Interviewer: The target is an IS110 family transposase from Actinomycetes, possibly just one domain of it: MTVIIGMDPHKRSATIEIINQSATILATGRYGTDAAGYREMVTAAQQFPDRVWAIEGCNGVGRHLAHRLIHDGESVIDVPAKLSAQVRVFATGNGRKTDPVDAHSVALAALRSPNLRR

The starting design is a nanobody: QVQLQESGGGLVQAGGSLRLSCAASGSTSGIYQMGWYRQAPGKEREFVAAILWSGSTYYADSVKGRFTISRDNAKNTVYLQMNSLKPEDTAVYYCAVLGLGPRVKRYWGQGTQVTVSS

The predicted pose of the binder on its target:
């Protein structure tokens, strides 16, 4: 069963959240974007052999992580920031007003937005 | 469901060229990303090339400059032009597609054999 790994990338770190197709949270983590952090992140993801990465801003802050993952054979979905922000608002906003984008919202955007093609 | 049919494999002399094709059929409206992987006897499956919906392309270092991935969006078909083939390129080549839809799912073709003789 394919899991979705939502990623909220920053310049020196990335936060991930792994969900199943029912949106159940299976794991979370925060990793550096250097070689060691990347290796740790991918090792944690390997507990889910059937996986897809959903990354906010593959043409922006997330570009290098997305390229590295794709080069290593991982499947990557680009989630526009506008779409993940919309998902956060839709998810009833239980006090999440100050957190415009997070790994959870990125994963949900990939799960619930059947056509992310541009 | 998505069905994948690879074609274009065969036996070729070192230095030669082959062009692989992979046609996707079925529920193709959710196709997000298409690519090629390969597996040589006794080795793990490895990434070869991918093309995103945006048109961006990615290549494994071992094939960069020799292989070219392209796609025909109207036909949901991906191609792999393989030039300057080497015996180390001998493998079963698999087409892979990431589909977005009711479920996020990765689909695999049955594979096509490429054999490069010296």
């Amino acid at each position: 069963m394919t899991v979705i790994i939502g990623m909220d990338p920053h310049k020196r770190s990335a936060t991930i959240e792994i969900i199943n197709q029912s949106a159940t949270i299976l794991a979370t983590g925060r990793y550096g974007t250097d070689a060691a952090g990347y290796r740790e992140m991918v090792t944690a993801a390997q507990q889910f052999p059937d996986r897809v990465w959903a990354i906010e801003g593959c043409n922006g802050v997330g570009r290098h992580l997305a390229h590295r993952l794709i080069h290593d054979g991982e499947s990557v979905i680009d989630v526009p920031a506008k779409l993940s922000a919309q998902v956060r608002v839709f998810a009833t906003g239980n006090g999440r007003k100050t957190d415009p984008v997070d790994a959870h919202s990125v994963a949900l955007a990939a799960l619930r937005s059947p056509n992310l093609r541009r | 469901q998505v069905q994948l049919q690879e074609s274009g494999g065969g036996l070729v002399q070192a230095g030669g060229s082959l062009r692989l094709s992979c046609a996707a059929s079925g529920s193709t409206s959710g196709i997000y990303q298409m690519g090629w992987y390969r597996q040589a006897p006794g080795k793990e499956r490895e990434f070869v090339a991918a093309i995103l919906w945006s048109g961006s392309t990615y290549y494994a270092d071992s094939v960069k400059g020799r292989f070219t991935i392209s796609r025909d969006n109207a036909k949901n078909t991906v191609y792999l032009q393989m030039n300057s083939l080497k015996p180390e390129d001998t493998a079963v080549y698999y087409c892979a597609v990431l589909g977005l839809g009711p479920r996020v799912k990765r689909y695999w073709g049955q594979g096509t054999q490429v054999t490069v003789s010296s």

How does it sit?

Designer: Nothing here is measured; every structure and outcome is a prediction. Numbering runs sequentially along each chain, with no antibody scheme. The binder's CDR1 lies against the target's Val76 to Asp78 strand and its tail at Arg117. CDR2 and nearby framework residues cover the target's helix bearing His67, Ile70 and His71, while CDR3 rests on its hydrophobic Ile4, Val52, Ile77 and Leu116.

Interviewer: What does the substitution Trp53Gln do to the binder?

Designer: Computed binding drops steeply. Trp53, in CDR2, lies against the target's Arg117, and with glutamine the model finds no reliable placement for the nanobody. A broad aromatic ring makes a good partner for arginine, which probably explains the loss.

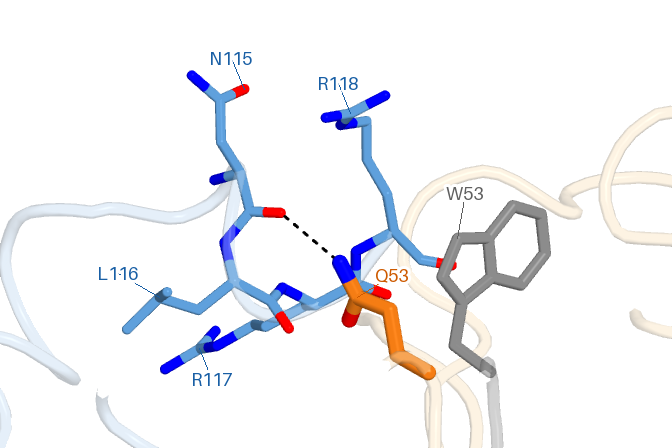
Trp53Gln near the target's Asn115 to Arg118, with the old side chain gray, the new one orange and target residues blue. The close-ups each come from a single predicted structure, whose polar contacts are dashed; the text goes by what most predictions agree on, which may be fewer bonds.

Interviewer: And Ser29Gln with Lys105Tyr?

Designer: That candidate is far less likely to bind, by the model. In CDR1, Ser29's backbone hydrogen-bonds to the target's Arg117, while Lys105 in CDR3 only grazes the target's Thr2. The new complex is too uncertain to show which substitution matters.

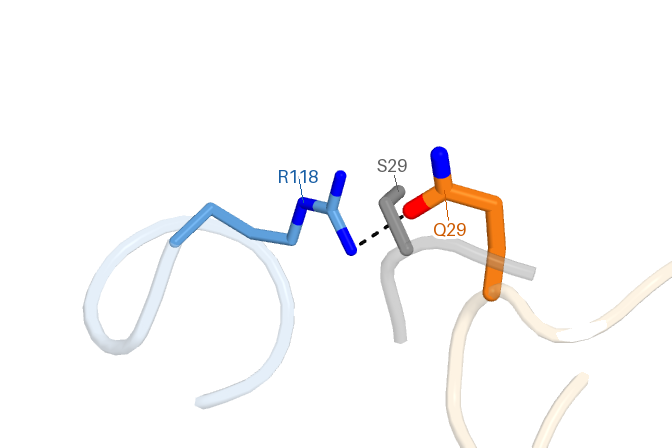
Ser29Gln beside the target's Arg118.

Interviewer: What about Gln33Asn, Tyr59Gln and Lys105His together?

Designer: Computed binding falls sharply. Gln33, in CDR1, hydrogen-bonds to the backbone of the target's Val76, and the shorter asparagine might not reach. But Tyr59 in CDR2, which skims the target's His71, and Lys105 change too, and no dependable structure emerges to separate them.

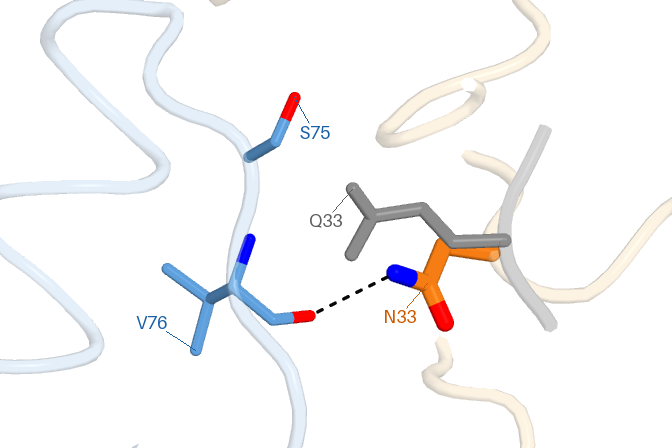
Gln33Asn with the target's Ser75 and Val76.

Interviewer: How do Ser29Arg, Tyr32Phe and Tyr58Lys fare?

Designer: The model makes binding much less likely and cannot settle the complex. Tyr32, in CDR1, rests on the target's Ile77 and hydrogen-bonds to its Asp78 backbone; Tyr58, in CDR2, covers the target's His67 and Ile70 and hydrogen-bonds to the histidine. Losing one tyrosine's hydroxyl and the other's ring could both hurt, though neither is isolated.

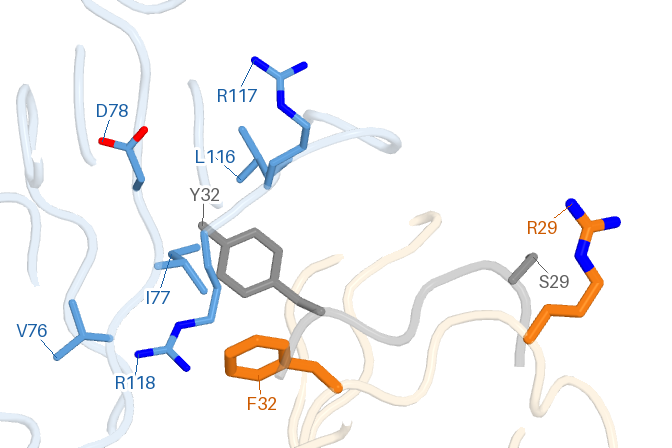
Tyr32Phe and Ser29Arg among the target's Val76 to Asp78 and Leu116 to Arg118.

Interviewer: Suppose we combine Gln33Ile, Leu52Met and Trp53Tyr.

Designer: Computed binding goes down a long way, leaving the arrangement uncertain. Isoleucine cannot make Gln33's side-chain hydrogen bond, methionine replaces the CDR2 leucine lying on the target's Ile70, and tyrosine offers the target's Arg117 a smaller ring. Any of these might contribute.

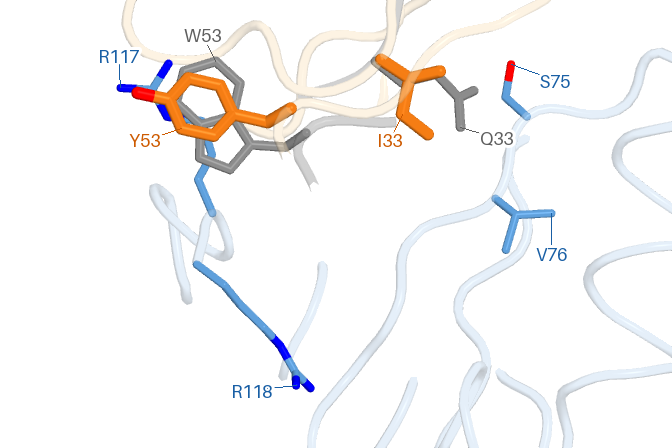
Trp53Tyr and Gln33Ile, laid onto the baseline's pose, near the target's Val76 and Arg117.

Interviewer: And Ile31Trp alone?

Designer: By the model, it is far less likely to bind. Ile31, in CDR1, hydrogen-bonds to the target's Arg117 through its backbone, which tryptophan also has, so that contact doesn't explain why the placement becomes unreliable. Perhaps isoleucine helps shape the loop.

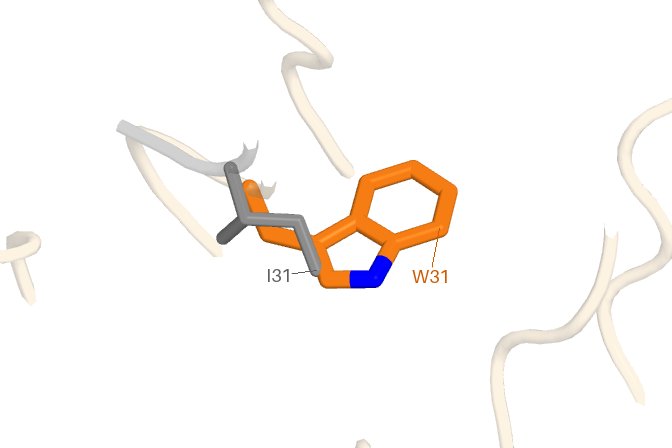
Ile31Trp, with no target residue close enough to draw.

Interviewer: What happens with Thr28Gln and Tyr32Lys?

Designer: Computed binding goes down, and the nanobody shifts. CDR1 position 28 has no lasting contact either way. Lys32 lies along the target's Ile77 and Leu116 but lacks tyrosine's bond to the Asp78 backbone. CDR2 gains contacts with the target's Cys58, Asn59 and Asp78, while the binder's Ser29 and Ile31 release Arg117, and its framework Tyr37 loses a hydrogen bond to the target's Gly73. The gains apparently fail to compensate.

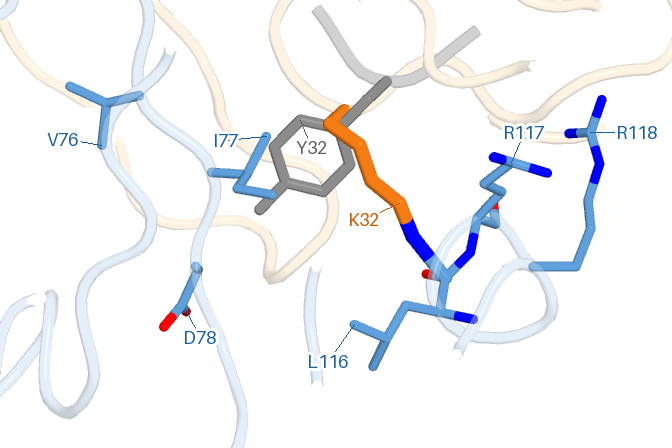
Tyr32Lys with the target's Ile77, Asp78 and Leu116.

Interviewer: What of Val104Leu?

Designer: It sends computed binding steeply down. Val104, in CDR3, nestles against the target's Ile4 and Val52, and its backbone hydrogen-bonds to the target's Gln21. Leucine is also hydrophobic but branches farther from the backbone, and it yields no trustworthy complex, suggesting that shape matters here.

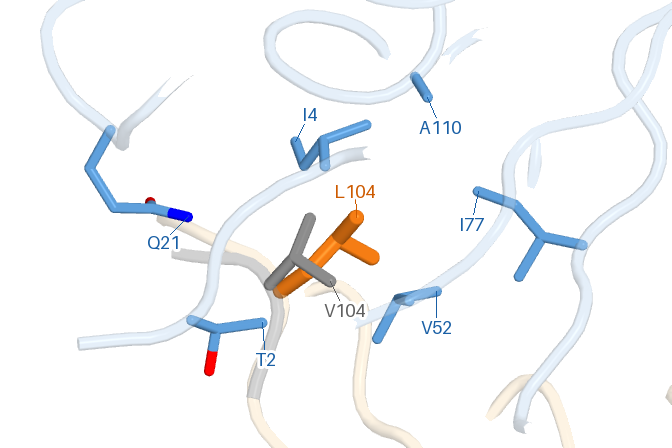
Val104Leu near the target's Ile4, Gln21 and Val52.

Interviewer: And Leu98Met?

Designer: Binding becomes much less likely, according to the model. Leu98, in CDR3, sits on the target's Val52 and Ile77. With methionine the docking is unresolved; a longer, flexible chain may fill that spot less snugly.

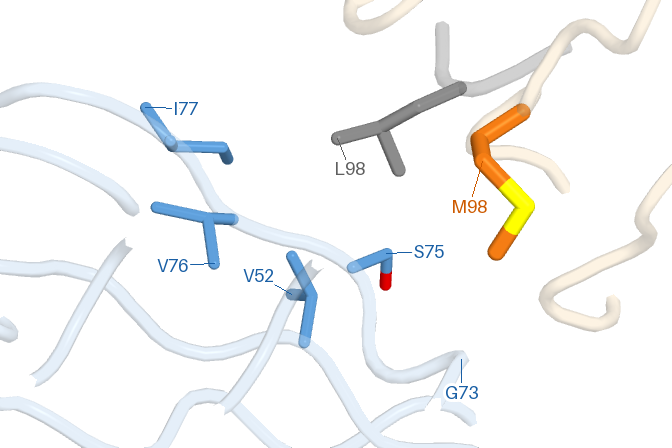
Leu98Met beside the target's Val52 and Ile77.

Interviewer: How does Arg106Ser compare?

Designer: Computed binding is far below the baseline's. Arg106, in CDR3, hydrogen-bonds to the target's Ser75. A serine probably cannot reach that far, although the new structure is too doubtful to confirm it.

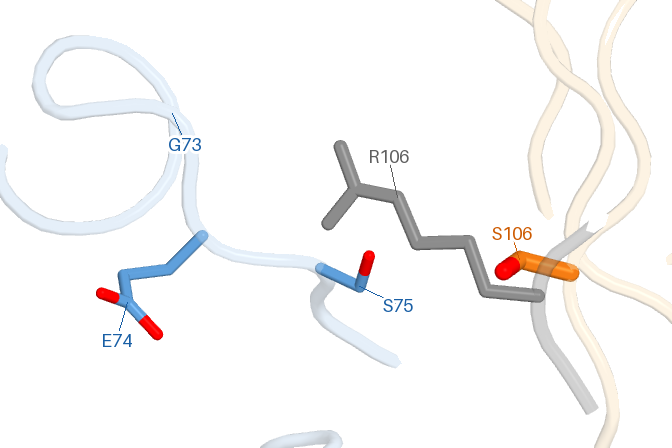
Arg106Ser near the target's Gly73 to Ser75.

Interviewer: Take Trp53Glu, Gly101Ile and Arg103Thr.

Designer: Together they lower computed binding greatly, with no convincing placement. Glutamate might pair with the target's Arg117, but it removes the ring, as glutamine does. In CDR3, Gly101 only brushes the target's Leu111 and Pro114, and Arg103 its Gln21. The missing tryptophan could be explanation enough.

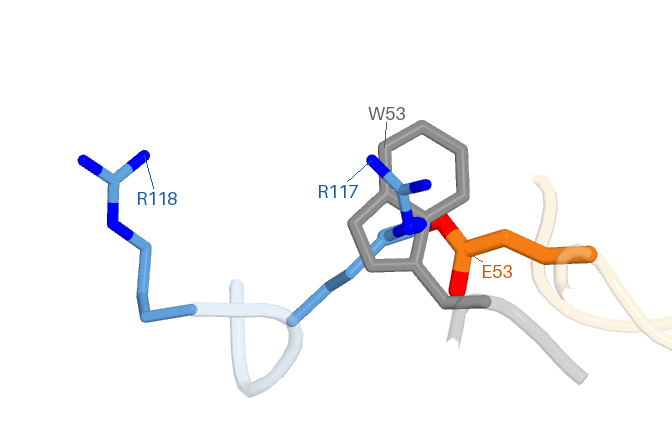
Trp53Glu with the target's Arg117 and Arg118.

Interviewer: And Ser29His, Tyr59Phe and Lys105Ile?

Designer: This candidate is much less likely to bind, by the model, and its position is unclear. The original residues supply only Ser29's backbone bond and glancing contacts with the target's His71 and Thr2, which hardly explain so large a drop.

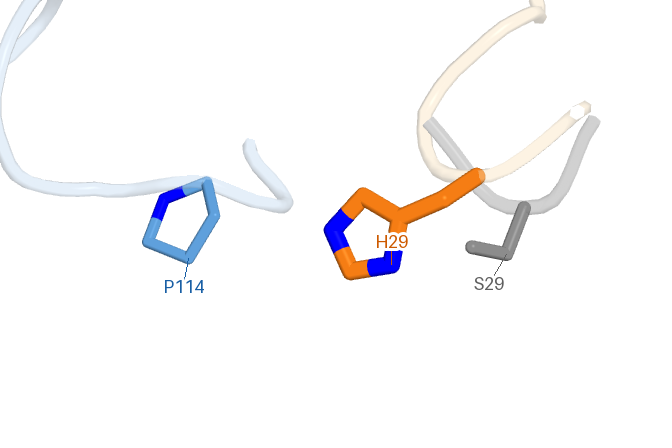
Ser29His, laid onto the baseline's pose, near the target's Pro114.

Interviewer: What does Val104Ile do?

Designer: Computed binding goes up, and this becomes the baseline. Ile104 keeps the packing on the target's Ile4 and the backbone bond to its Gln21, though close contact with Val52 lapses. The contacts don't explain the gain. Unlike leucine, isoleucine shares valine's branching next to the backbone, so it may preserve the loop's shape while adding a little bulk.

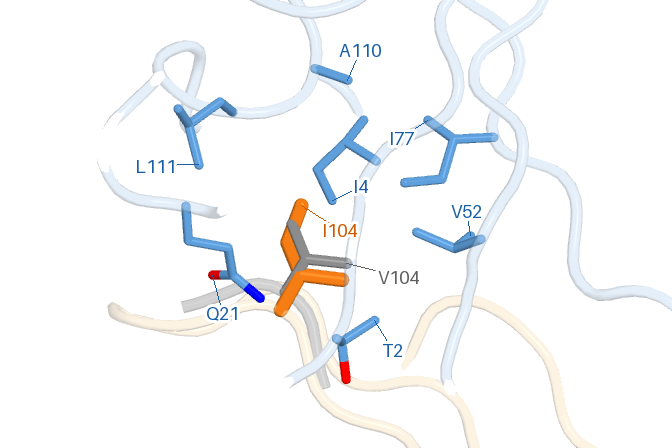
Val104Ile near the target's Ile4, Gln21 and Val52.

Interviewer: On that baseline, what about Ile31Thr with Leu98Tyr?

Designer: Computed binding plunges, and the model cannot place the binder with assurance. Leu98 now lies against the target's Val52, Ser75 and Ile77, where tyrosine may be too bulky. Threonine also makes position 31 more polar, so the cause stays open.

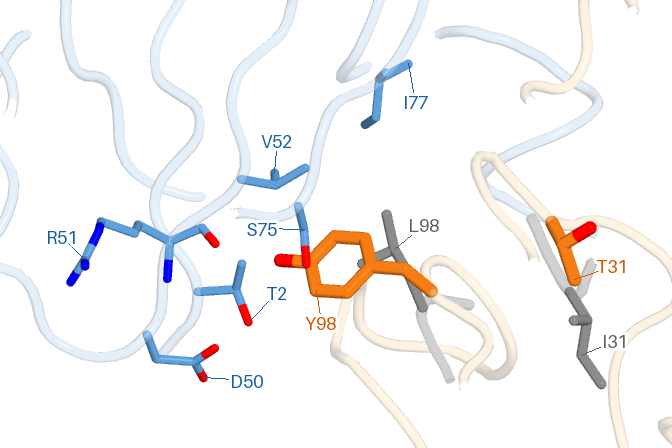
Leu98Tyr and Ile31Thr, with the target's Val52, Ser75 and Ile77.

Interviewer: And Tyr59Lys?

Designer: Computed binding is essentially unchanged, and the baseline stays. Tyrosine's faint contact with the target's His71 gives way to a hydrogen bond from Lys59's backbone. Since that bond uses the main chain, the side chain may matter little.

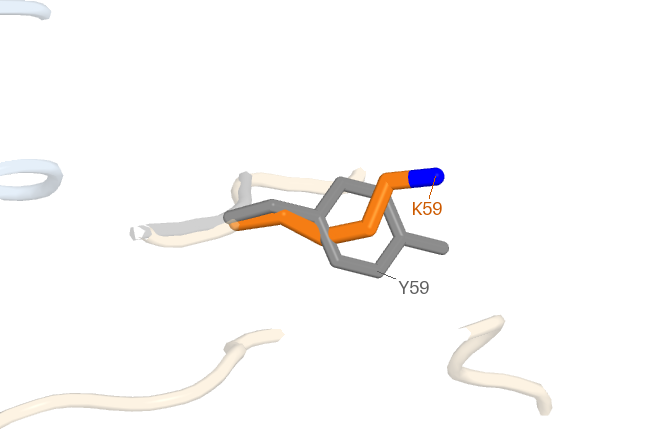
Tyr59Lys, with no target residue near enough to show.

Interviewer: What comes of Ile31Asp?

Designer: The design is far less likely to bind, the model says. A negative charge near the target's Arg117 sounds attractive, but Ile31 bonds to it through the backbone, and aspartate gives no credible complex. With both tryptophan and aspartate costly on their own, isoleucine's compact hydrophobic shape may be what supports CDR1.

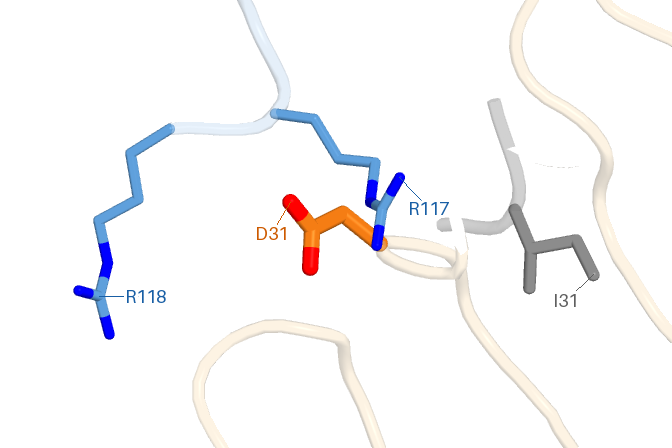
Ile31Asp, laid onto the baseline's pose, near the target's Arg117 and Arg118.

Interviewer: How about Ser29Arg with Arg103Tyr?

Designer: Computed binding holds about level, so neither is kept. Arg29 loses serine's backbone bond to the target's Arg117 and merely brushes Arg118. Tyr103 lies on the target's Met1, as arginine does in this baseline, and adds Gln21. The effects may cancel, or both may be small.

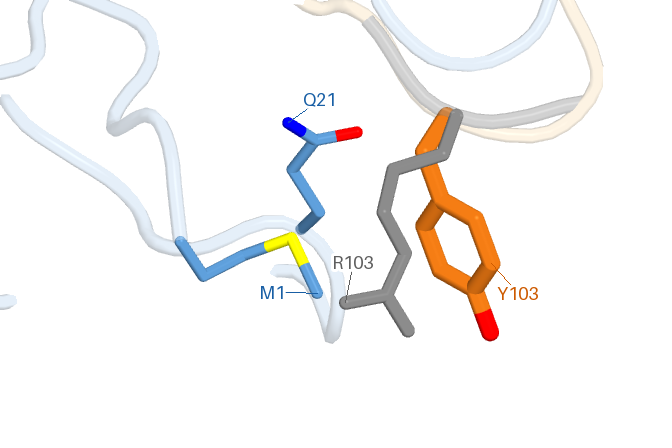
Arg103Tyr with the target's Met1 and Gln21.

Interviewer: And Gly30Tyr, Ser56Asp and Gly99Arg?

Designer: By the model, that candidate is more likely to bind, and all three carry forward. In CDR1, Gly30 hardly reaches the target's Arg117, whereas Tyr30 rests on its Pro114, a natural partner for an aromatic ring. Positions 56 in CDR2 and 99 in CDR3 have no persistent contact before or after. Meanwhile the binder loses Gln33's bond to Val76, Leu52's packing on Ile70 and Tyr58's bond to His67. The new ring is a plausible contributor, but it isn't isolated.

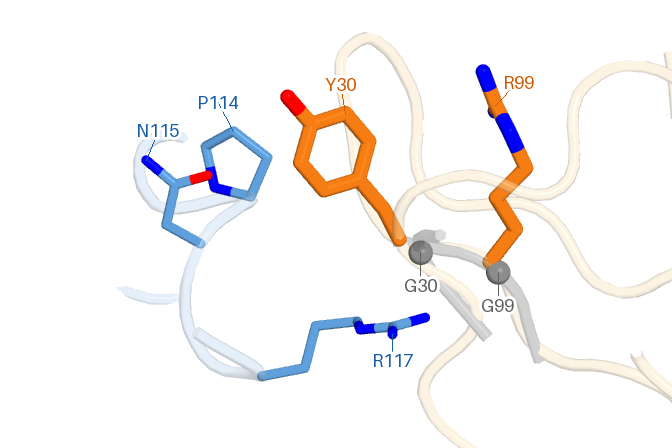
Gly30Tyr and Gly99Arg near the target's Pro114, Asn115 and Arg117.

Interviewer: What do Tyr59Gln and Gly101Arg do?

Designer: They raise computed binding, and both are kept. Gly101 just skims the target's Pro114; Arg101 lies against its Arg112 and hydrogen-bonds to the backbones of Ala110, Leu111 and Ser113. Exposed carbonyls at a helix end suit arginine's positive charge, which may explain the gain, though the pair is assessed together. Gln59 gives up the backbone bond that Tyr59 makes to the target's His71 in this baseline. Elsewhere, Tyr30 gains a bond to the target's Pro114 backbone, while Arg103 leaves its Met1 and Ile104 loses a backbone bond to its Thr2.

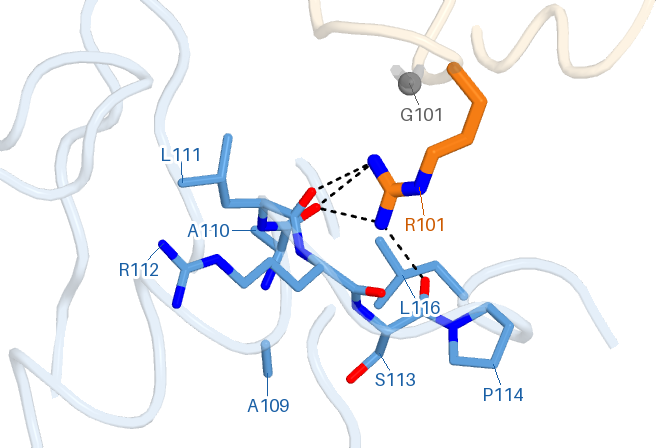
Gly101Arg beside the target's Ala109 to Pro114.

Interviewer: Which design comes out best overall?

Designer: The one carrying Gly30Tyr, Ser56Asp, Tyr59Gln, Gly99Arg, Gly101Arg and Val104Ile: QVQLQESGGGLVQAGGSLRLSCAASGSTSYIYQMGWYRQAPGKEREFVAAILWSGDTYQADSVKGRFTISRDNAKNTVYLQMNSLKPEDTAVYYCAVLRLRPRIKRYWGQGTQVTVSS

Its computed binding is far above the starting design's, and the model is confident about the interface.

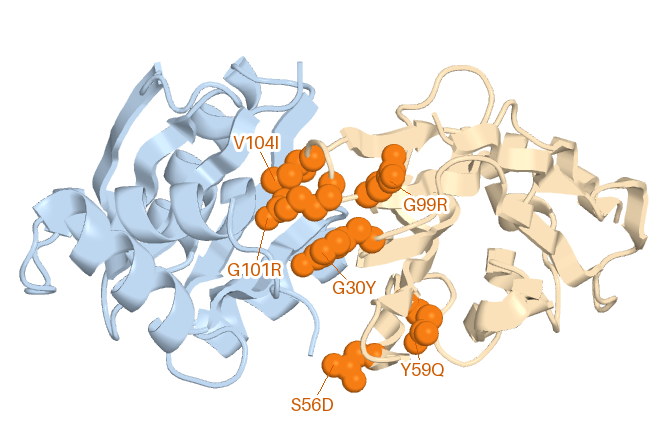
The final complex, target pale blue and binder pale orange, with side chains that differ from the start as orange spheres.

Interviewer: So what does this target want from a binder?

Designer: The predictions favor aromatic rings around the target's Arg117, from the binder's Trp53, Tyr30 and Tyr32, with Ile31 supplying a backbone bond. They favor closely fitted aliphatic side chains on the target's hydrophobic patch: Leu98 on Val52, Leu100 on Ile77 and Leu116, and Ile104 on Ile4 and Val52. They also favor long, positive side chains in CDR3: Arg101 at the target's helix end, and Arg106, which in the final design bonds to the target's Ser75 and Arg51 backbone and forms a salt bridge with its Asp50. The binder's Tyr37, Phe47 and Tyr58 cover the target's stretch from His67 to Gly73, though none is varied alone.

The substitutions to avoid, by the model, are those that remove Trp53's ring, shorten Arg106, or put tryptophan or aspartate at 31. Even similar side chains can be costly: the predictions favor leucine over methionine at 98, and isoleucine or valine over leucine at 104.